# Binder design against a Clostridiaceae helix-turn-helix protein

The target is a helix-turn-helix domain-containing protein from Clostridiaceae, possibly just one domain of it.

Target sequence: MRKSERLKYLRVLYQLNQTEVANSIGVKRSYISQLENEKLPMSEEQYKKLIDGIYKVGEAKKKRALLEDIEEIREEIKELEE

Starting binder: SKKKKFKLIKRIFFKRFKDFIKNMFQVFELIDDDEKDDKEDNPEDPFSFFFKLFIKELLEFLAKFFKMAEVILSQ

Backbone model:
């Protein structure tokens, strides 16, 4: 599996668009697009930086979604008890 | 009531599990589409990667769900 493919698969796994990944490391969306489409070579250093960025943003997104679900349930329980 | 809390927890579980399955299927389709093209050497098997990822994500999903359920039921 090529670096470009793994980058794309992990981004999709975390439900991140190319803009979200780009923002995580301070680059433009077009740069991410070019890396995923193999229009630009990717150094080992840049690859690791991107993978780490996807992981950090993706896990934060999952945690936020979980907390939102918990809060929704708490509000519904509170309304039923009032 | 405990019964109402259980219903809400079940609702969120099915909602999240449906989303989880849809997401994993989307990644699988992406890998399958890439493998249709006769590509150059690929040193790692993409479907082996997907299987390992699916198991990891499934275990994390279950762990997070049970933690959420524990928090809600302890109130």
């Amino acid at each position: 599996m090529r670096k470009s493919e793994r980058l794309k698969y992990l981004r999709v796994l975390y439900q991140l668009n190319q803009t979200e990944v780009a923002n995580s490391i301070g680059v433009k969306r077009s740069y991410i697009s070019q890396l995923e489409n193999e229009k630009l070579p990717m150094s080992e250093e840049q690859y690791k930086k991107l993978i780490d960025g996807i992981y950090k943003v993706g896990e934060a997104k999952k945690k936020r979604a979980l907390l939102e679900d918990i809060e929704e349930i708490r509000e519904e329980i509170k309304e039923l008890e009032e | 009531s405990k019964k109402k809390k259980f219903k809400l927890i079940k609702r969120i579980f099915f909602k999240r599990f449906k989303d989880f399955i849809k997401n994993m299927f989307q990644v699988f389709e992406l890998i399958d589409d890439d493998e249709k093209d006769d590509k150059e050497d690929n040193p790692e098997d993409p479907f082996s990667f997907f299987f390992k990822l699916f198991i990891k994500e499934l275990l994390e999903f279950l762990a997070k769900f049970f933690k959420m359920a524990e928090v809600i039921l302890s109130q």

All structures and changes in binding described here are predictions, not measurements.

## Target Y9, L13 and the flanking surface

Q: The template, or best binder so far, is initially the starting design. Its I31 touches target Y9, and its F49 lies against target M1, R6, Y9 and L10. What do I31L and F49L do?

A: Predicted binding is far weaker, with no reliable pose. Leucine keeps both sites hydrophobic, so shape may matter, though either edit could be responsible.

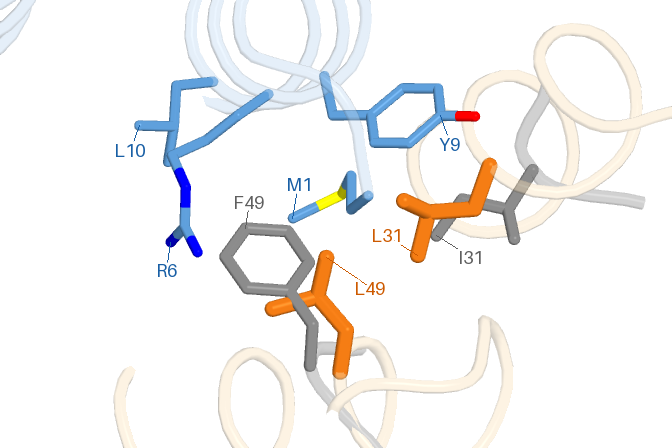
F49L and I31L overlaid on the earlier pose near target M1, R6, Y9 and L10, with old side chains gray, new ones orange and target residues blue. Only one of the repeated predictions is pictured each time, with dashes for its possible hydrogen bonds; the text goes by what most predictions agree on, which may be fewer bonds.

Q: Binder K5 touches target I77, I12 meets target D69 and I73, and E44 bonds to target M1 and R6. How do K5E, I12Y and E44D fare?

A: The score is essentially unchanged, so the template stays. Y12 hydrogen-bonds to target E72 and E76, but D44 loses its contacts and E5 sits near target E81, a like charge. Gains and losses may cancel.

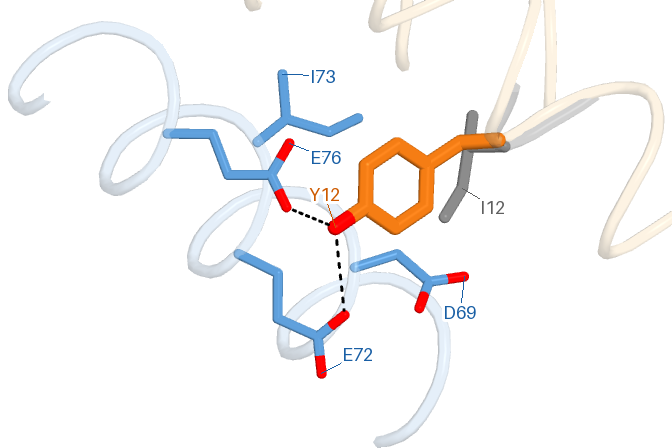
I12Y beside target D69, E72, I73 and E76.

Q: Binder L53 rests on target L10 and L13, Q26 has no steady partner, and Q75 grazes target R74. What follows from Q26Y, L53K and Q75N?

A: This candidate is far inferior by the score and cannot be placed confidently. A charged lysine against two leucines is a plausible cause.

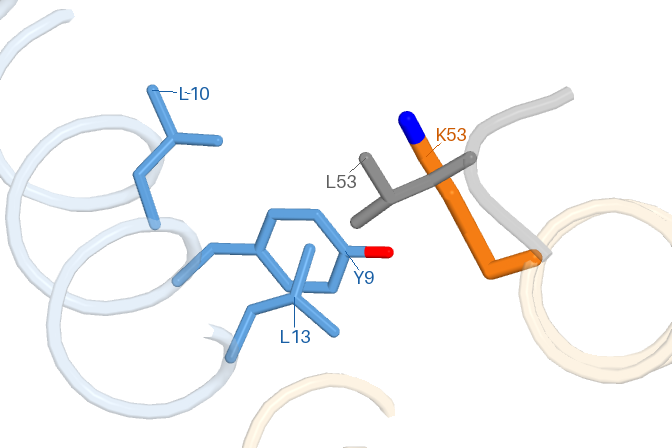
L53K near target Y9, L10 and L13.

Q: Binder R11 pairs with target E72 and E76, R16 bonds to target A65 and D69, and V27 covers target V12 and L13. What about R11T, R16K and V27P?

A: No dependable pose emerges, and predicted binding is much weaker. Proline probably disrupts the first helix, and threonine cannot form salt bridges.

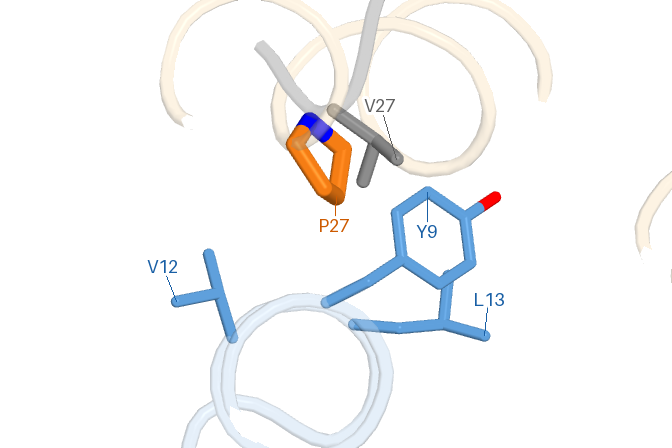
V27P near target Y9, V12 and L13.

Q: Binder I31 touches target Y9, loop residue N42 bonds to the target M1 backbone, and M68 meets target L66 and I70. What do I31V, N42Y and M68E bring?

A: They bring a far inferior score and an uncertain pose. Glutamate suits that hydrophobic patch poorly, and tyrosine may crowd the loop, but neither is tested alone.

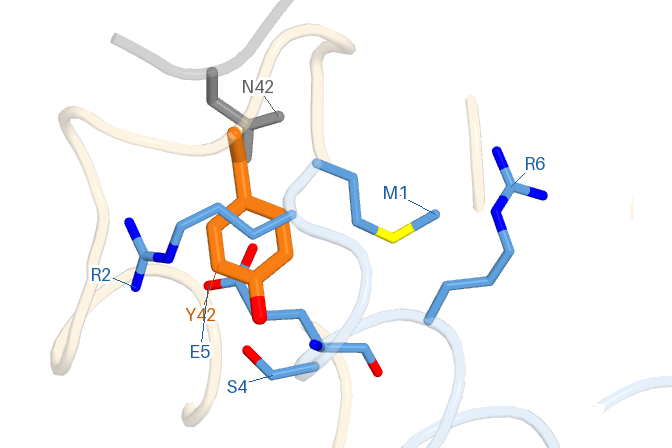
N42Y overlaid on the earlier pose near target M1, R2, E5 and R6.

## Around the target's N-terminus

Q: Neither D38 in the binder's first helix nor P46 in its second has a steady target contact. What happens with D38R and P46Y?

A: Predicted binding is stronger, and this candidate becomes the template. R38 forms salt bridges with target E5 and E38, despite lying against target R2. Y46 touches target M1 and hydrogen-bonds to target E5. Together these contacts apparently outweigh binder E44's lost bonds.

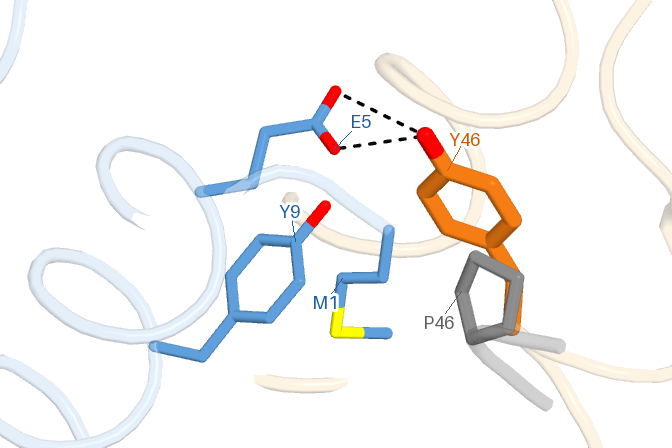
P46Y beside target M1, E5 and Y9.

Q: Binder F49 sits among target M1, R6, Y9 and L10, while E57 touches target L13 and pairs with target K62. How do F49D and E57M compare?

A: The candidate is far inferior by the score, with no trustworthy pose. Aspartate likely puts charge where the ring supplied hydrophobic contact, and methionine cannot keep the salt bridge.

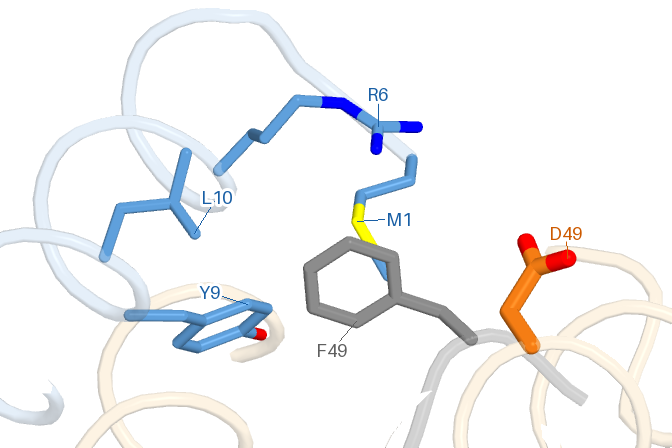
F49D overlaid on the earlier pose near target M1, R6, Y9 and L10.

Q: Binder R16 pairs with target D69, and R38 with target E5 and E38. What is the effect of R16K and R38F?

A: Predicted binding holds level, and the template stays. K16 keeps the salt bridge, while F38 lies against target R2 and E5. Broad contact at position 38 may substitute for charge pairing.

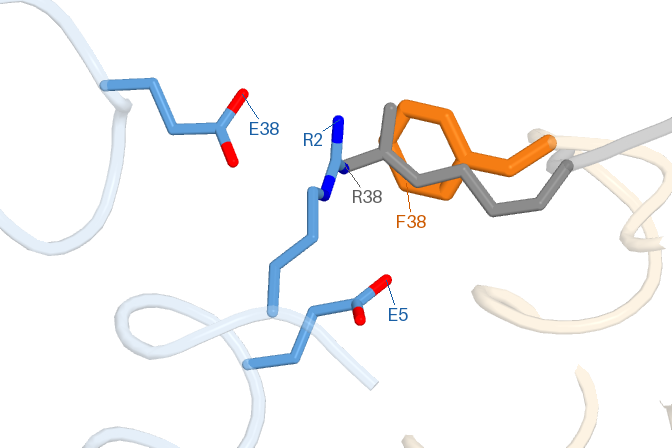
R38F beside target R2, E5 and E38.

Q: Binder K4 touches target L80, while R38 and Y46 both engage target E5 and nearby residues. What do K4R, R38Q and Y46M do?

A: Predicted binding weakens. R4 still meets target L80, but Q38 has no steady partner and M46 contacts target Y9 instead. Releasing the target's N-terminus is the likely cost.

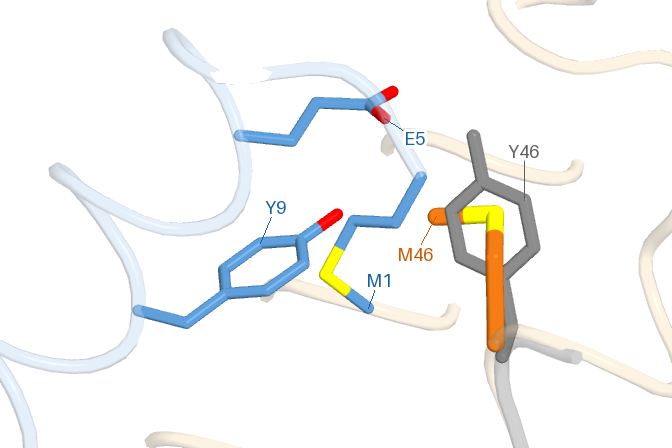
Y46M near target M1, E5 and Y9.

Q: Binder E60 lies between target E59 and K62, pairing with the latter. What if E60R accompanies F49D, which replaces the ring beside target Y9?

A: The score is far inferior. R60 pairs with target E59, but D49 holds nothing and the pose shifts, breaking binder Y46's hydrogen bond to target E5. Every replacement of F49 has accompanied a large drop, which suggests the ring is an anchor.

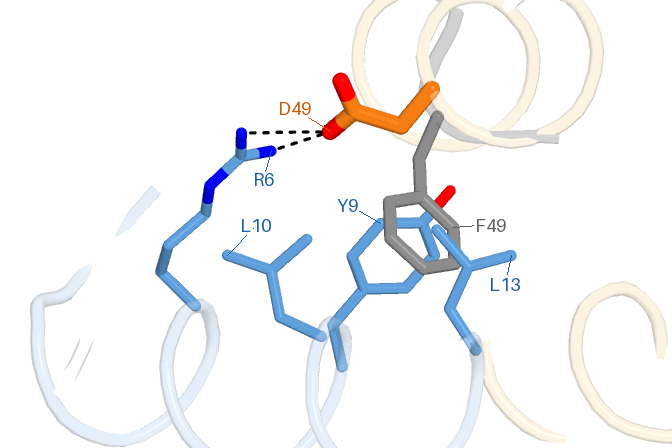
F49D near target R6, Y9, L10 and L13, with the old binder overlaid on the new pose.

## Along the binder's first helix

Q: Binder R11 pairs with target E76, L30 touches target Y9 and V12, and D34 bonds to target K8 and Y9. How do R11N, L30V and D34W fare?

A: This candidate is inferior by the score. N11 loses its partner, V30 keeps its contacts and adds target K8, and W34 leans on target M1, E5 and Y9. The added bulk apparently cannot repay the lost salt bridges and hydrogen bond.

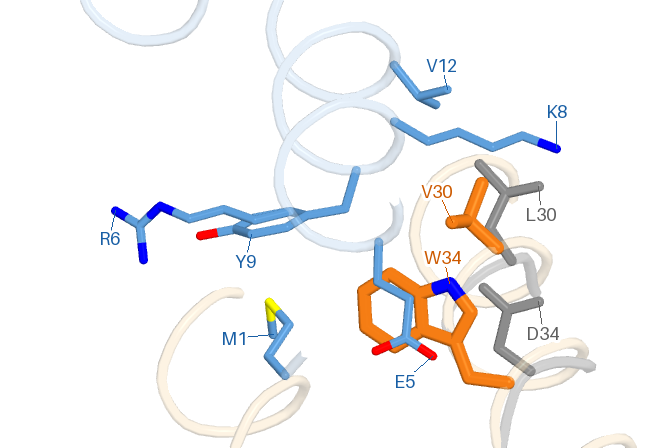
D34W and L30V near target M1, E5, K8, Y9 and V12.

Q: Binder L8 brushes target I73, E76 and I77, N23 bonds to the target L13 backbone, and Q26 touches target V12. What follows from L8Y, N23Y and Q26Y?

A: Predicted binding falls sharply, and no pose is convincing. The rings may crowd the interface, and N23's hydrogen bond is probably lost. Q26Y also appeared in an earlier large drop, but never alone.

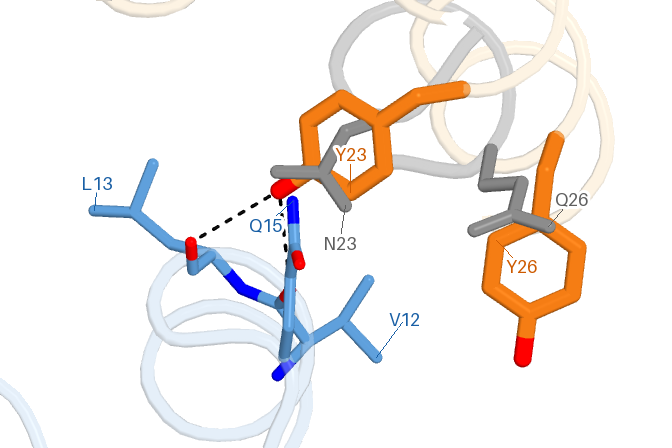
N23Y and Q26Y near target V12, L13 and Q15.

Q: Binder I12 touches target I73, L53 touches target L13, and E60 pairs with target K62. What about I12M, L53N and E60L?

A: The result is far inferior by the score, with the binder's placement unresolved. A polar group beside target L13 and a lost salt bridge could both contribute.

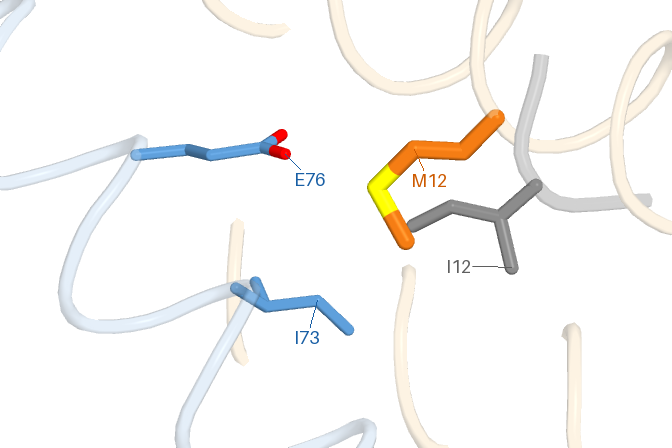
I12M near target I73 and E76.

Q: Binder L8 lightly contacts the target I73 region, L53 meets target L13, and Q75 grazes target R74 and I77. What do L8A, L53A and Q75I change?

A: Predicted binding is about equal, so the template stays. A8 touches target I73, A53 just reaches target L13, and I75 rests on target R74. Position 53 seems to tolerate a small nonpolar residue better than a polar one.

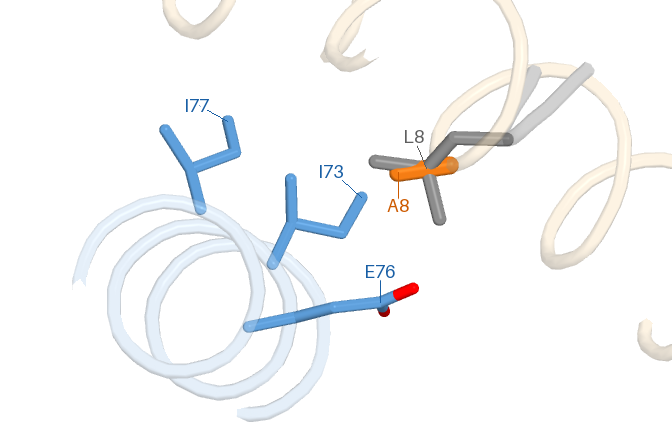
L8A near target I73, E76 and I77.

Q: Binder I12 meets target I73, I31 meets target Y9, and R38 bridges target E5 and E38. How do I12V, I31E and R38S compare?

A: Predicted binding is far weaker. V12 still touches target I73, but E31 scarcely reaches target Y9, S38 contacts nothing steadily, and binder D34 loses its hydrogen bond to target Y9. The damage probably centres on this end of the helix.

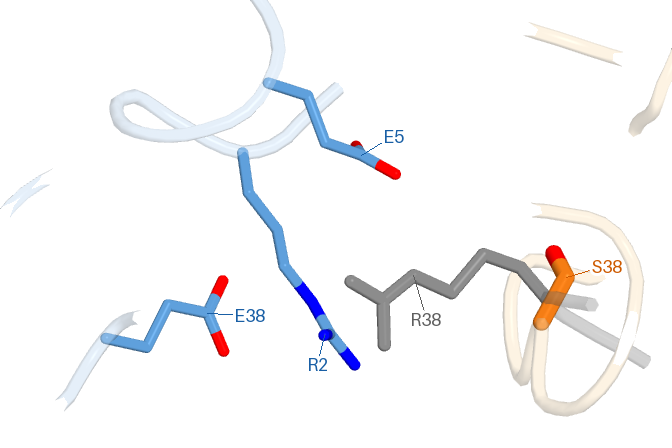
R38S near target R2, E5 and E38.

## The binder's second helix and the charged rim

Q: Binder I31 touches target Y9, K64 sits near the like charge of target K62, and Q75 grazes target R74 and I77. What do I31V, K64N and Q75D bring?

A: The candidate is superior by the score and becomes the template. V31 keeps its contact, N64 just brushes target L66, and D75 forms a salt bridge with target R74. Better charge matching is the likely reason. I31V's presence here suggests its companion edits caused the earlier drop.

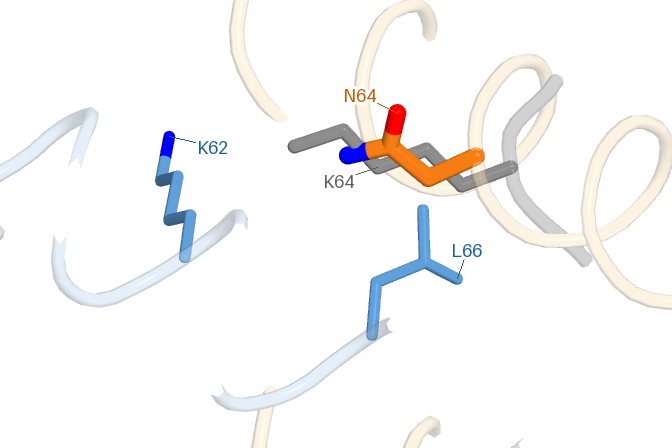
K64N near target K62 and L66.

Q: Binder L30 touches target Y9 and V12, V71 touches target I70, and I72 meets target I70 and I73. What happens with L30I, V71W and I72N?

A: Predicted binding is weaker. I30 adds target K8 and W71 adds target R74, but N72 keeps only target I73, and binder M68 leaves target L66. A bulky ring and a polar amide may loosen this hydrophobic patch.

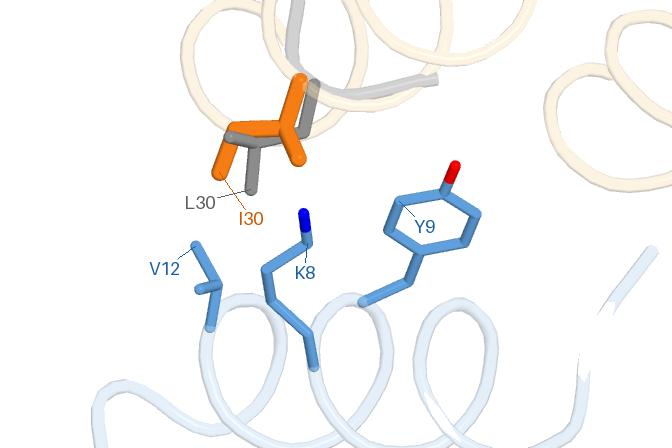
L30I near target K8, Y9 and V12.

Q: Binder R16 pairs with target D69, R38 with target E5 and E38, and E60 with target K62. What do R16L, R38E and E60M do?

A: By the score, this candidate is far inferior. L16 and E38 have no steady partners, and M60 only skims target E59. Binder K15 takes over target D69, but that apparently cannot offset the lost bridges and an acid facing acidic target residues.

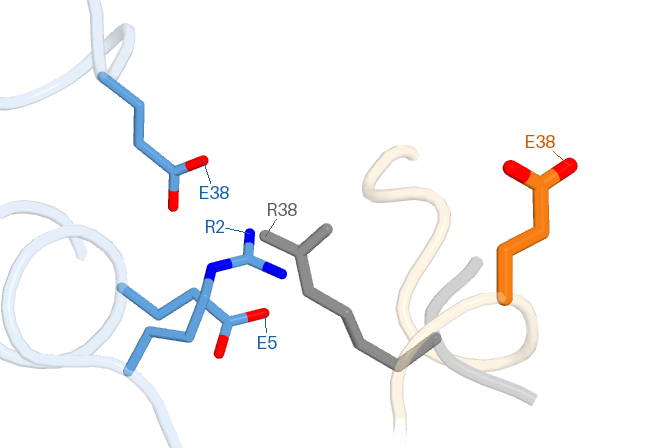
R38E near target R2, E5 and E38.

## What this target wants

The best design carries I31V, D38R, P46Y, K64N and Q75D. Its predicted binding is far stronger than the starting binder's, and its modelled interface is confident.

Final binder: SKKKKFKLIKRIFFKRFKDFIKNMFQVFELVDDDEKDRKEDNPEDYFSFFFKLFIKELLEFLANFFKMAEVILSD

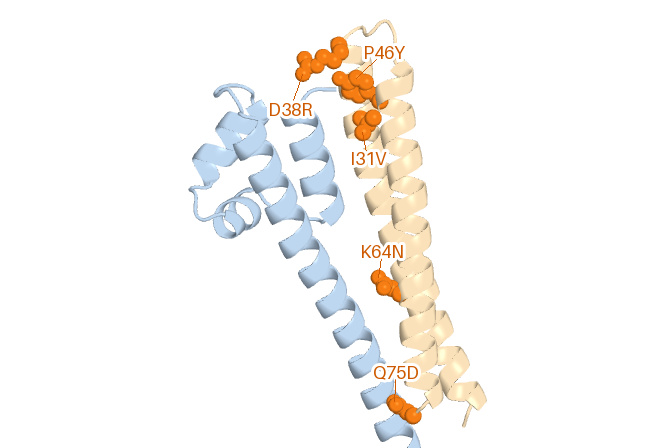
The final complex, with the target pale blue, the binder pale orange and side chains that differ from the start as orange spheres.

Because edits came in groups, each position's role is inferred. The predictions favor hydrophobic cover over target Y9, V12 and L13: binder F49, nonpolar residues at 27, 30 and 53, and valine or isoleucine at 31. Binder M68, V71 and I72 cover a second patch at target L66, I70 and I73.

At the target's N-terminus, they favor binder Y46 with a large residue at 38, either arginine or phenylalanine. Elsewhere they favor matched charges: binder R11 for target E72 and E76, arginine or lysine at 16 for target D69, D34 for target K8, E57 and E60 for target K62, and D75 for target R74, with neutral N64 nearby.

They disfavor polar or charged groups on the hydrophobic patches, proline at binder position 27, added tyrosines around 23 and 26, a small or acidic residue at 38, and any tested replacement of F49.